Client: Which surface does my 88-residue minibinder cover on its target, a DUF4242 domain-containing protein from an unclassified Variovorax?

Target: MPRYLVERTFPEGLEIPVTDVGARACGMVIANNAKRGVTWVHSYVSKDHRKSFCVYDSPNPEAIRETAGDNSLPVDTITEVTVLDPYFYRA

Starting binder: DNILRRLRRIFKRIYKLLSPKRRRVLNRTAKRILRIRSSRALTQFLIILSALYNALKGGSSFFSSDDEFERFFEELVDEGEREVRASQ

Predicted structure:
Amino acid sequence: MPRYLVERTFPEGLEIPVTDVGARACGMVIANNAKRGVTWVHSYVSKDHRKSFCVYDSPNPEAIRETAGDNSLPVDTITEVTVLDPYFYRA
Amino acid sequence: DNILRRLRRIFKRIYKLLSPKRRRVLNRTAKRILRIRSSRALTQFLIILSALYNALKGGSSFFSSDDEFERFFEELVDEGEREVRASQ
Repeated sequence: MPRYLVERTFPEGLEIPVTDVGARACGMVIANNAKRGVTWVHSYVSKDHRKSFCVYDSPNPEAIRETAGDNSLPVDTITEVTVLDPYFYRA
Repeated sequence: DNILRRLRRIFKRIYKLLSPKRRRVLNRTAKRILRIRSSRALTQFLIILSALYNALKGGSSFFSSDDEFERFFEELVDEGEREVRASQ
């Protein structure tokens, strides 16, 4: 399954608190993504909450754009990526 | 401008999928969110309604009761209100 890095910009900031509300909101987003074969891996969010870097496994970038539309999430760029991890290089 | 137009559109769509009690919750929530006058709160509301609409359209249920639905949206608004007060 290809892996993608998706960059998003939130001019006013967006915070998803680690609360029951945040968990349920994420659950709905995750379920919508899964219907299109898009699996959320994790995300990085800038300290000011204005930029996100979301990692997905997805069959193609079109599925990612479609799920973004479903969830009303912005998309700046979608870049196909691979993982480099120090563990991979241990002898 | 653009966010309010998108909110009206998604609100209209999701409204058809809700019970009368859940419609009343959503109406109350919208009035309170608009009263906050925060672009961040509006963006958050849009994302949540969009996600909810697409989950409901696909036959999924994320709320086992009307009370659970109501508590979710009440806490969402409360968080938005607290955030604005903390930023003043």

Consultant: It covers a target helix running from about V21 to K35, the loop around E12 to P17, and a patch from D70 to L73. The binder meets them mainly with helix 3, the following loop and helix 4. All structures and binding changes here are computed, not observed.

Client: With the start as the reference, how would R40T+F72Y change the interaction? Binder R40 touches target G13 and forms a salt bridge with E15, while F72 rests on V21 and R24.

Consultant: It likely wouldn't change it, so the reference stays. T40 touches E15 without a salt bridge, and Y72 keeps both partners while hydrogen bonding to the V21 backbone. The changes may offset each other, or both may be minor.

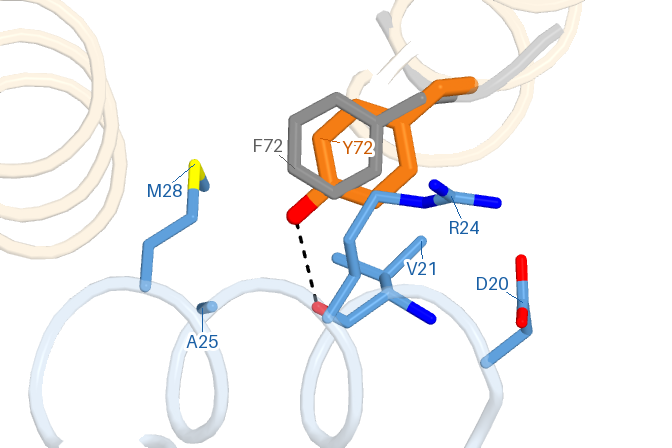
F72Y near target V21, R24 and M28, with the old side chain gray, the new one orange and target residues blue. Only one of the repeated predictions is pictured each time, with dashes for its possible hydrogen bonds; a bond that most other predictions lack is treated as absent in the text.

Client: Would S50I+L52M+F63Y help or hurt? Binder S50 touches target N71 and hydrogen bonds to S72, L52 contacts M28, and F63 contacts R24.

Consultant: Hurt badly, by prediction. The variant has no reliable placement on the target, so its contacts can't be read. Replacing a small hydrogen-bonding serine with branched isoleucine is a plausible cause, but it isn't isolated.

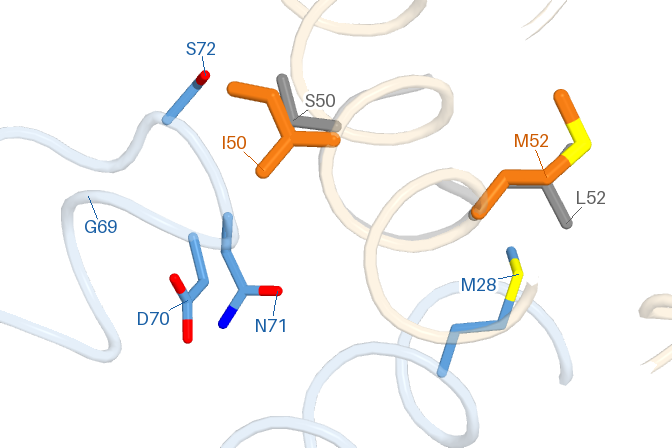
S50I and L52M laid onto the earlier design's pose, near target M28, N71 and S72.

Client: Does Q44F leave affinity intact? Binder Q44 hydrogen bonds to the backbone of target E15.

Consultant: No, predicted affinity increases, and this becomes the reference. F44 lies against target L14, I16, P17, V21 and A25. Covering that nonpolar patch with an aromatic ring probably outweighs the lost hydrogen bond.

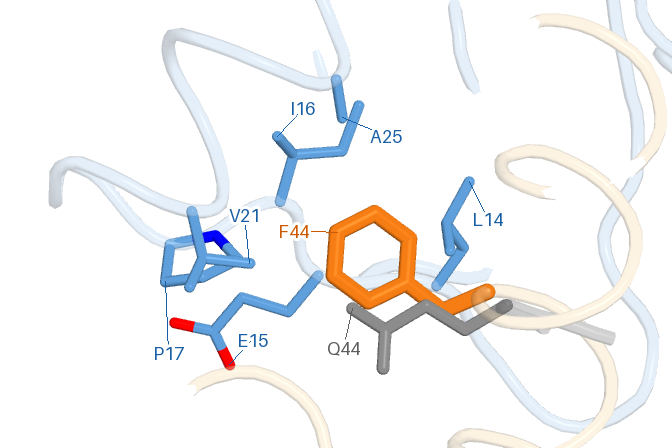
Q44F among target L14, I16, P17, V21 and A25.

Client: How would R13K+F44Q change things? Binder R13 has no lasting target contact, and F44 covers that patch.

Consultant: It would weaken predicted binding, so F44 stays. K13 makes no steady contact either. Q44 regains the E15 backbone bond but reaches only L14 of the patch, which likely explains the loss.

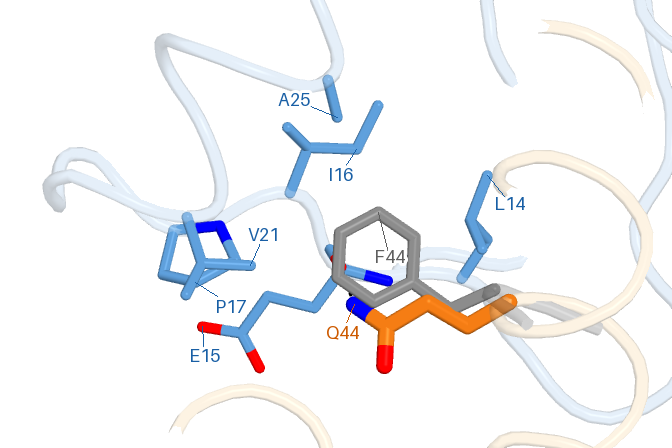
F44Q beside target L14, E15, I16 and P17.

Client: Would E83I help or hurt? In the reference, binder E83 has no consistent partner on the target.

Consultant: It is predicted to hurt greatly and isn't kept. I83 meets target E15, while binder F44 loses L14 and I16. A hydrophobic group against that acidic residue may shift the binder off its better contacts.

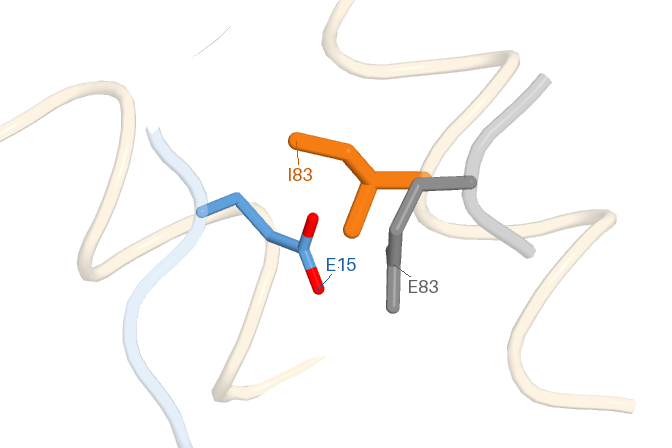
E83I beside target E15.

Client: Does L52M+A55S+S61D leave affinity intact? Binder L52 touches target M28, A55 has a backbone hydrogen bond to N32, and S61 has no steady contact.

Consultant: No, computed affinity actually rises, and all three enter the reference. M52 stays on M28, S55 only grazes N32 and K35, and D61 finds no partner. Elsewhere, binder I3 gains a contact with target E12, and S39 bonds to its backbone. No single substitution clearly accounts for the gain.

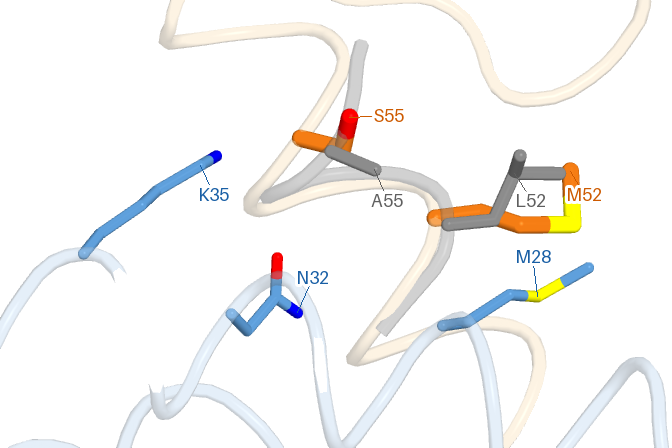
A55S and L52M near target M28, N32 and K35.

Client: How would N54G+S55Y+E83F change the interaction? Binder N54 rests on target N32 and D70, S55 skims N32 and K35, and E83 now sits near the like-charged E15.

Consultant: It would weaken it sharply in the prediction, so the reference holds. G54 loses D70, Y55 touches A31 and bonds to N32 through its backbone, and F83 meets E15 and P17. Binder contacts with target E12 and G13 are lost. Glycine may loosen helix 3, or either ring may displace the binder.

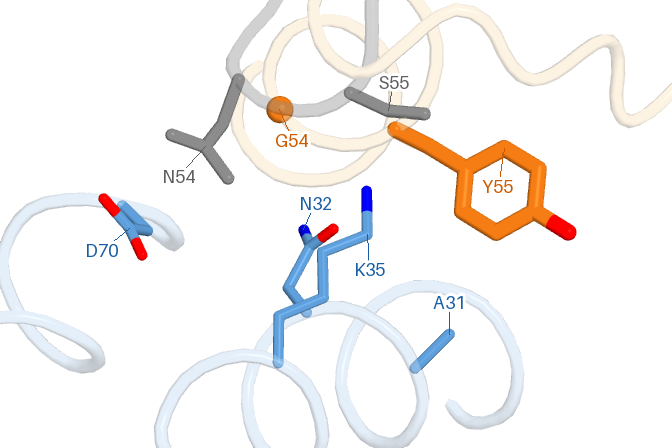
N54G and S55Y near target A31, N32, K35 and D70.

Client: Would E83Y alone help or hurt, given that binder E83 is close to target E15?

Consultant: Hurt, by a large predicted margin, and it is dropped. Y83 lies on E15 and bonds to its backbone, but binder I3, S39 and T43 lose contacts with target E12 and G13. As with isoleucine and phenylalanine, a bulky uncharged residue here seems to unsettle the fit along that loop, even though it removes a like-charge pair.

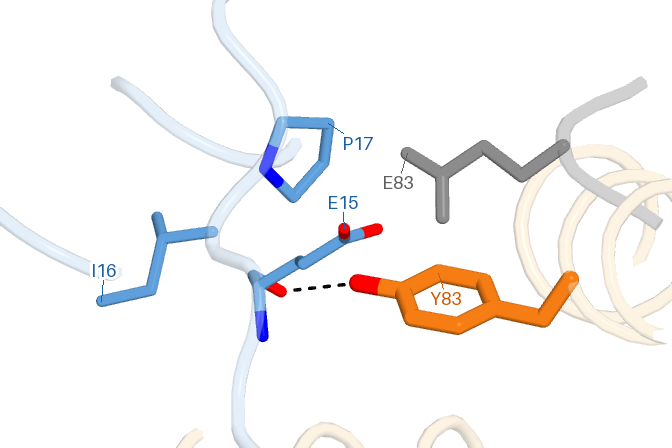
E83Y beside target E15, I16 and P17.

Client: Does S39K+E79D leave affinity intact? Binder S39 touches target E12 and bonds to its backbone, and E79 contacts P17 and V21.

Consultant: Yes, predicted affinity is about the same, and the reference stays. K39 touches E12 without the bond. The shorter D79 keeps P17 and trades V21 for a hydrogen bond to T19. These look like roughly even polar exchanges.

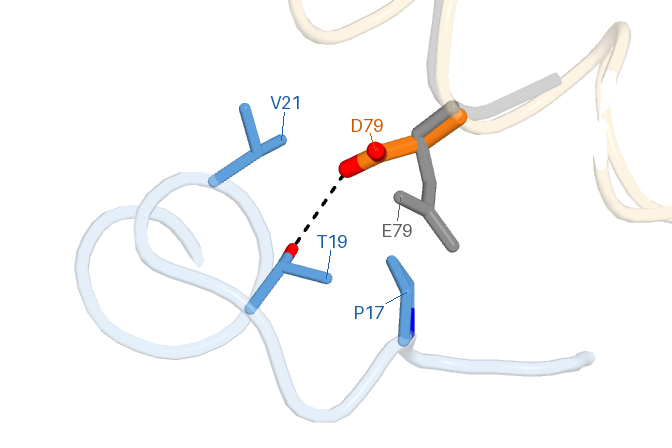
E79D near target P17, T19 and V21.

Client: How would I3L+F44Q+S55P change the interaction? Binder I3 touches target E12, F44 covers L14, I16, P17 and A25, and S55 brushes N32 and K35.

Consultant: The expected binding is much weaker, so none is kept. L3 loses E12, Q44 hardly reaches E15 and P17, and P55 touches N32. Uncovering the nonpolar patch probably costs again, and proline, lacking a backbone NH, may distort helix 3.

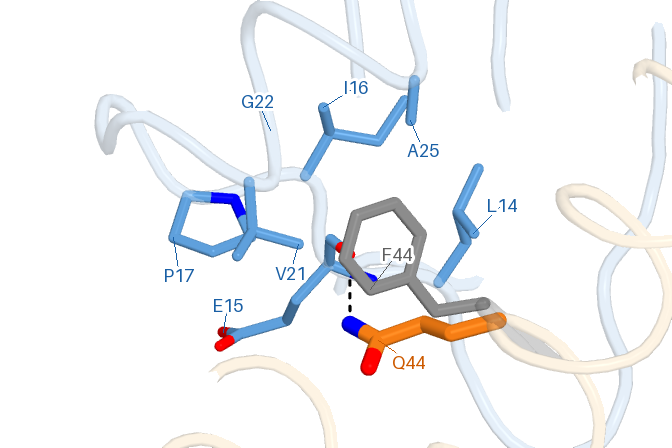
F44Q near target L14, E15, P17 and A25.

Client: Would T43N+F72E help or hurt? Binder T43 touches target L14 and bonds to the G13 backbone, and F72 lies across V21, R24 and M28.

Consultant: Hurt severely, the predictions say, and the reference is unchanged. N43 keeps the bond but loses L14. E72 forms a salt bridge with R24 but gives up V21 and M28. An exposed charge pair probably can't repay the nonpolar contact lost at both positions.

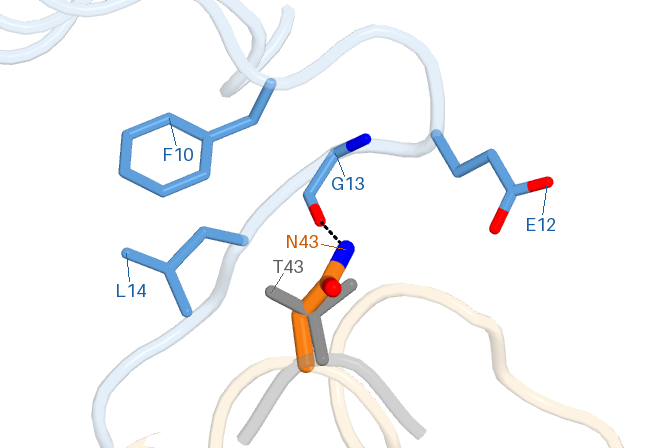
T43N near target E12, G13 and L14.

Client: Does F44Y+F62M leave affinity intact? Binder F44 sits on its patch, while F62 touches target M28 and A31 and has a backbone bond to R24.

Consultant: No, modelled affinity drops, and both phenylalanines stay. Y44 loses A25 and M62 loses A31, each keeping its other partners. The hydroxyl may suit the nonpolar patch poorly, or methionine may cover less than the ring did.

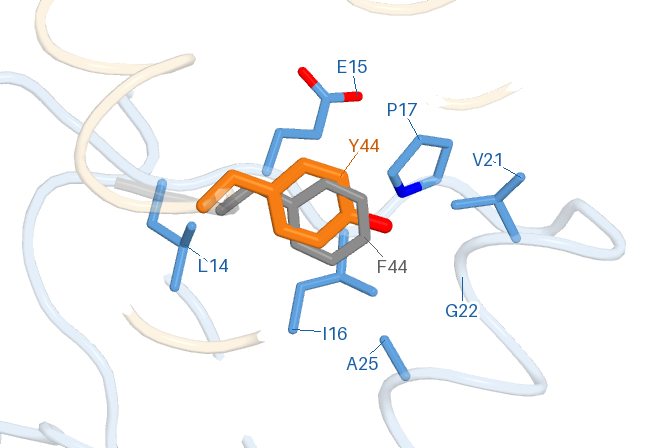
F44Y among target L14, I16, P17 and A25.

Client: How would N54Y+F72D change the interaction? Binder N54 contacts target N32 and D70, and F72 contacts V21, R24 and M28.

Consultant: It would weaken predicted binding greatly and isn't carried forward. Y54 keeps both partners and adds a hydrogen bond to target R36. D72, like glutamate, pairs with R24 but abandons V21 and M28. That repeated loss is the likelier cause, though Y54 may contribute.

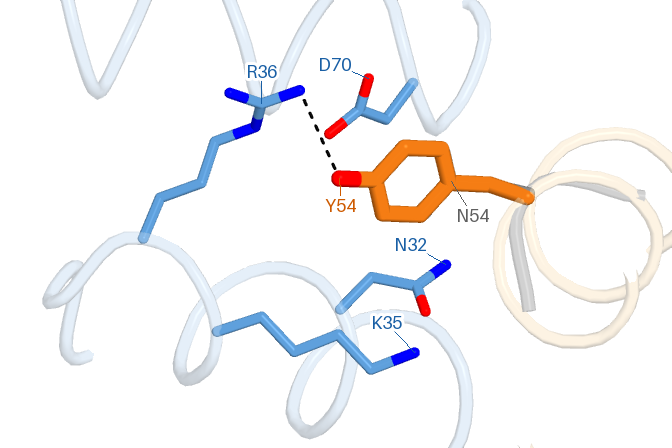
N54Y near target N32, K35, R36 and D70.

Client: Would F44L+F72N help or hurt? Those binder rings cover the target's L14 patch and its V21, R24 and M28 surface, respectively.

Consultant: Hurt, with a steep predicted fall, so the reference stands. L44 holds L14 and P17 but misses I16 and A25. N72 hydrogen bonds to R24 and touches nothing else. Both smaller side chains apparently leave nonpolar surface uncovered.

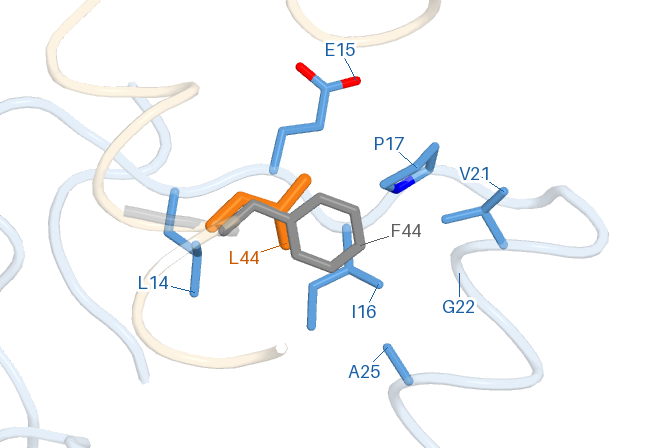
F44L near target L14, I16, P17 and A25.

Client: Does A51S leave affinity intact? Binder A51 touches target M28 and has a backbone bond to N32.

Consultant: Yes, computed affinity holds, and the reference keeps alanine. S51 retains both contacts and adds a hydrogen bond to target N71. The hydroxyl fits, but its bond may only repay the cost of leaving water.

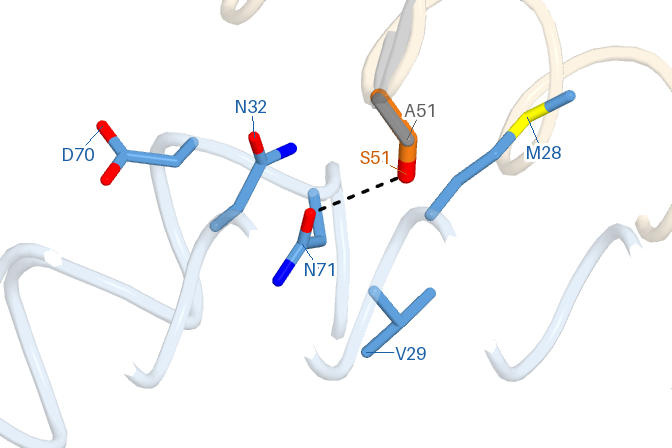
A51S near target M28, N32 and N71.

Client: How would S55L+D78E change the interaction? Binder S55 just grazes target N32 and K35, and D78 has no steady contact.

Consultant: It would strengthen predicted binding, making this the reference. L55 settles against target M28, A31 and N32, while binder A51 gains V29 and N54 bonds to K35 and D70. E78 still has no partner, so leucine's added nonpolar contact is the likelier cause, though it isn't isolated.

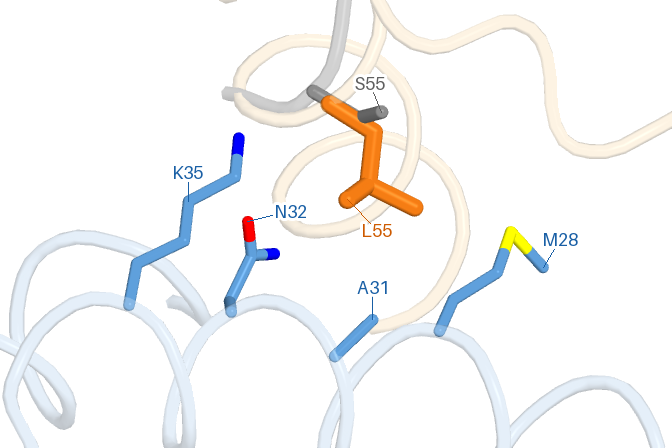
S55L against target M28, A31 and N32.

Client: Which design is best overall?

Consultant: That one, which carries Q44F+L52M+A55L+S61D+D78E relative to the start. It is predicted to bind far better, with a confidently modelled interface.

Final binder: DNILRRLRRIFKRIYKLLSPKRRRVLNRTAKRILRIRSSRALTFFLIILSAMYNLLKGGSDFFSSDDEFERFFEELVEEGEREVRASQ

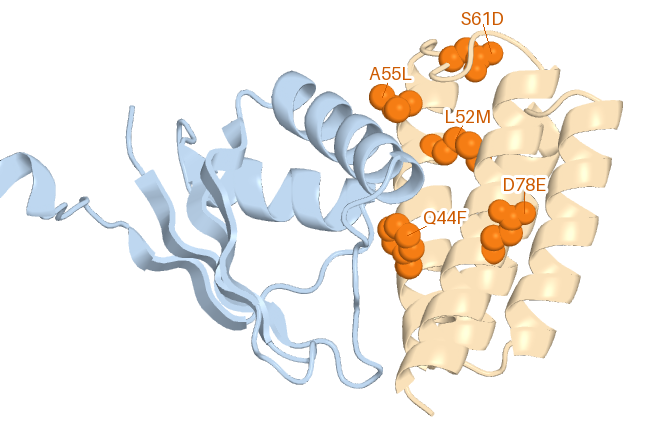
The final complex, with the target pale blue, the binder pale orange and side chains that differ from the start as orange spheres.

Client: What does this target want from a binder?

Consultant: The predictions favor broad nonpolar coverage. The clearest case is phenylalanine at binder position 44, over target L14, I16, P17 and A25. They also favor an aromatic ring at 72, over V21 and R24, and leucine at 55, with M52 and F62 helping to surround target M28, though that evidence comes from combined substitutions.

Around this core, the favored design keeps binder T43 on the target's G13 backbone, S50 bonded to S72, N54 beside D70, and a small residue at 51. Positions 39, 40 and 79 appear to allow some polar variation.

The predictions argue against bulky uncharged residues at binder position 83, glutamine at 44, and trading the ring at 72 for a polar partner to target R24. Isoleucine at 50 and proline or tyrosine at 55 are suspect too, though never isolated. An added hydrogen bond or salt bridge doesn't appear to pay when nonpolar contact is lost to make it.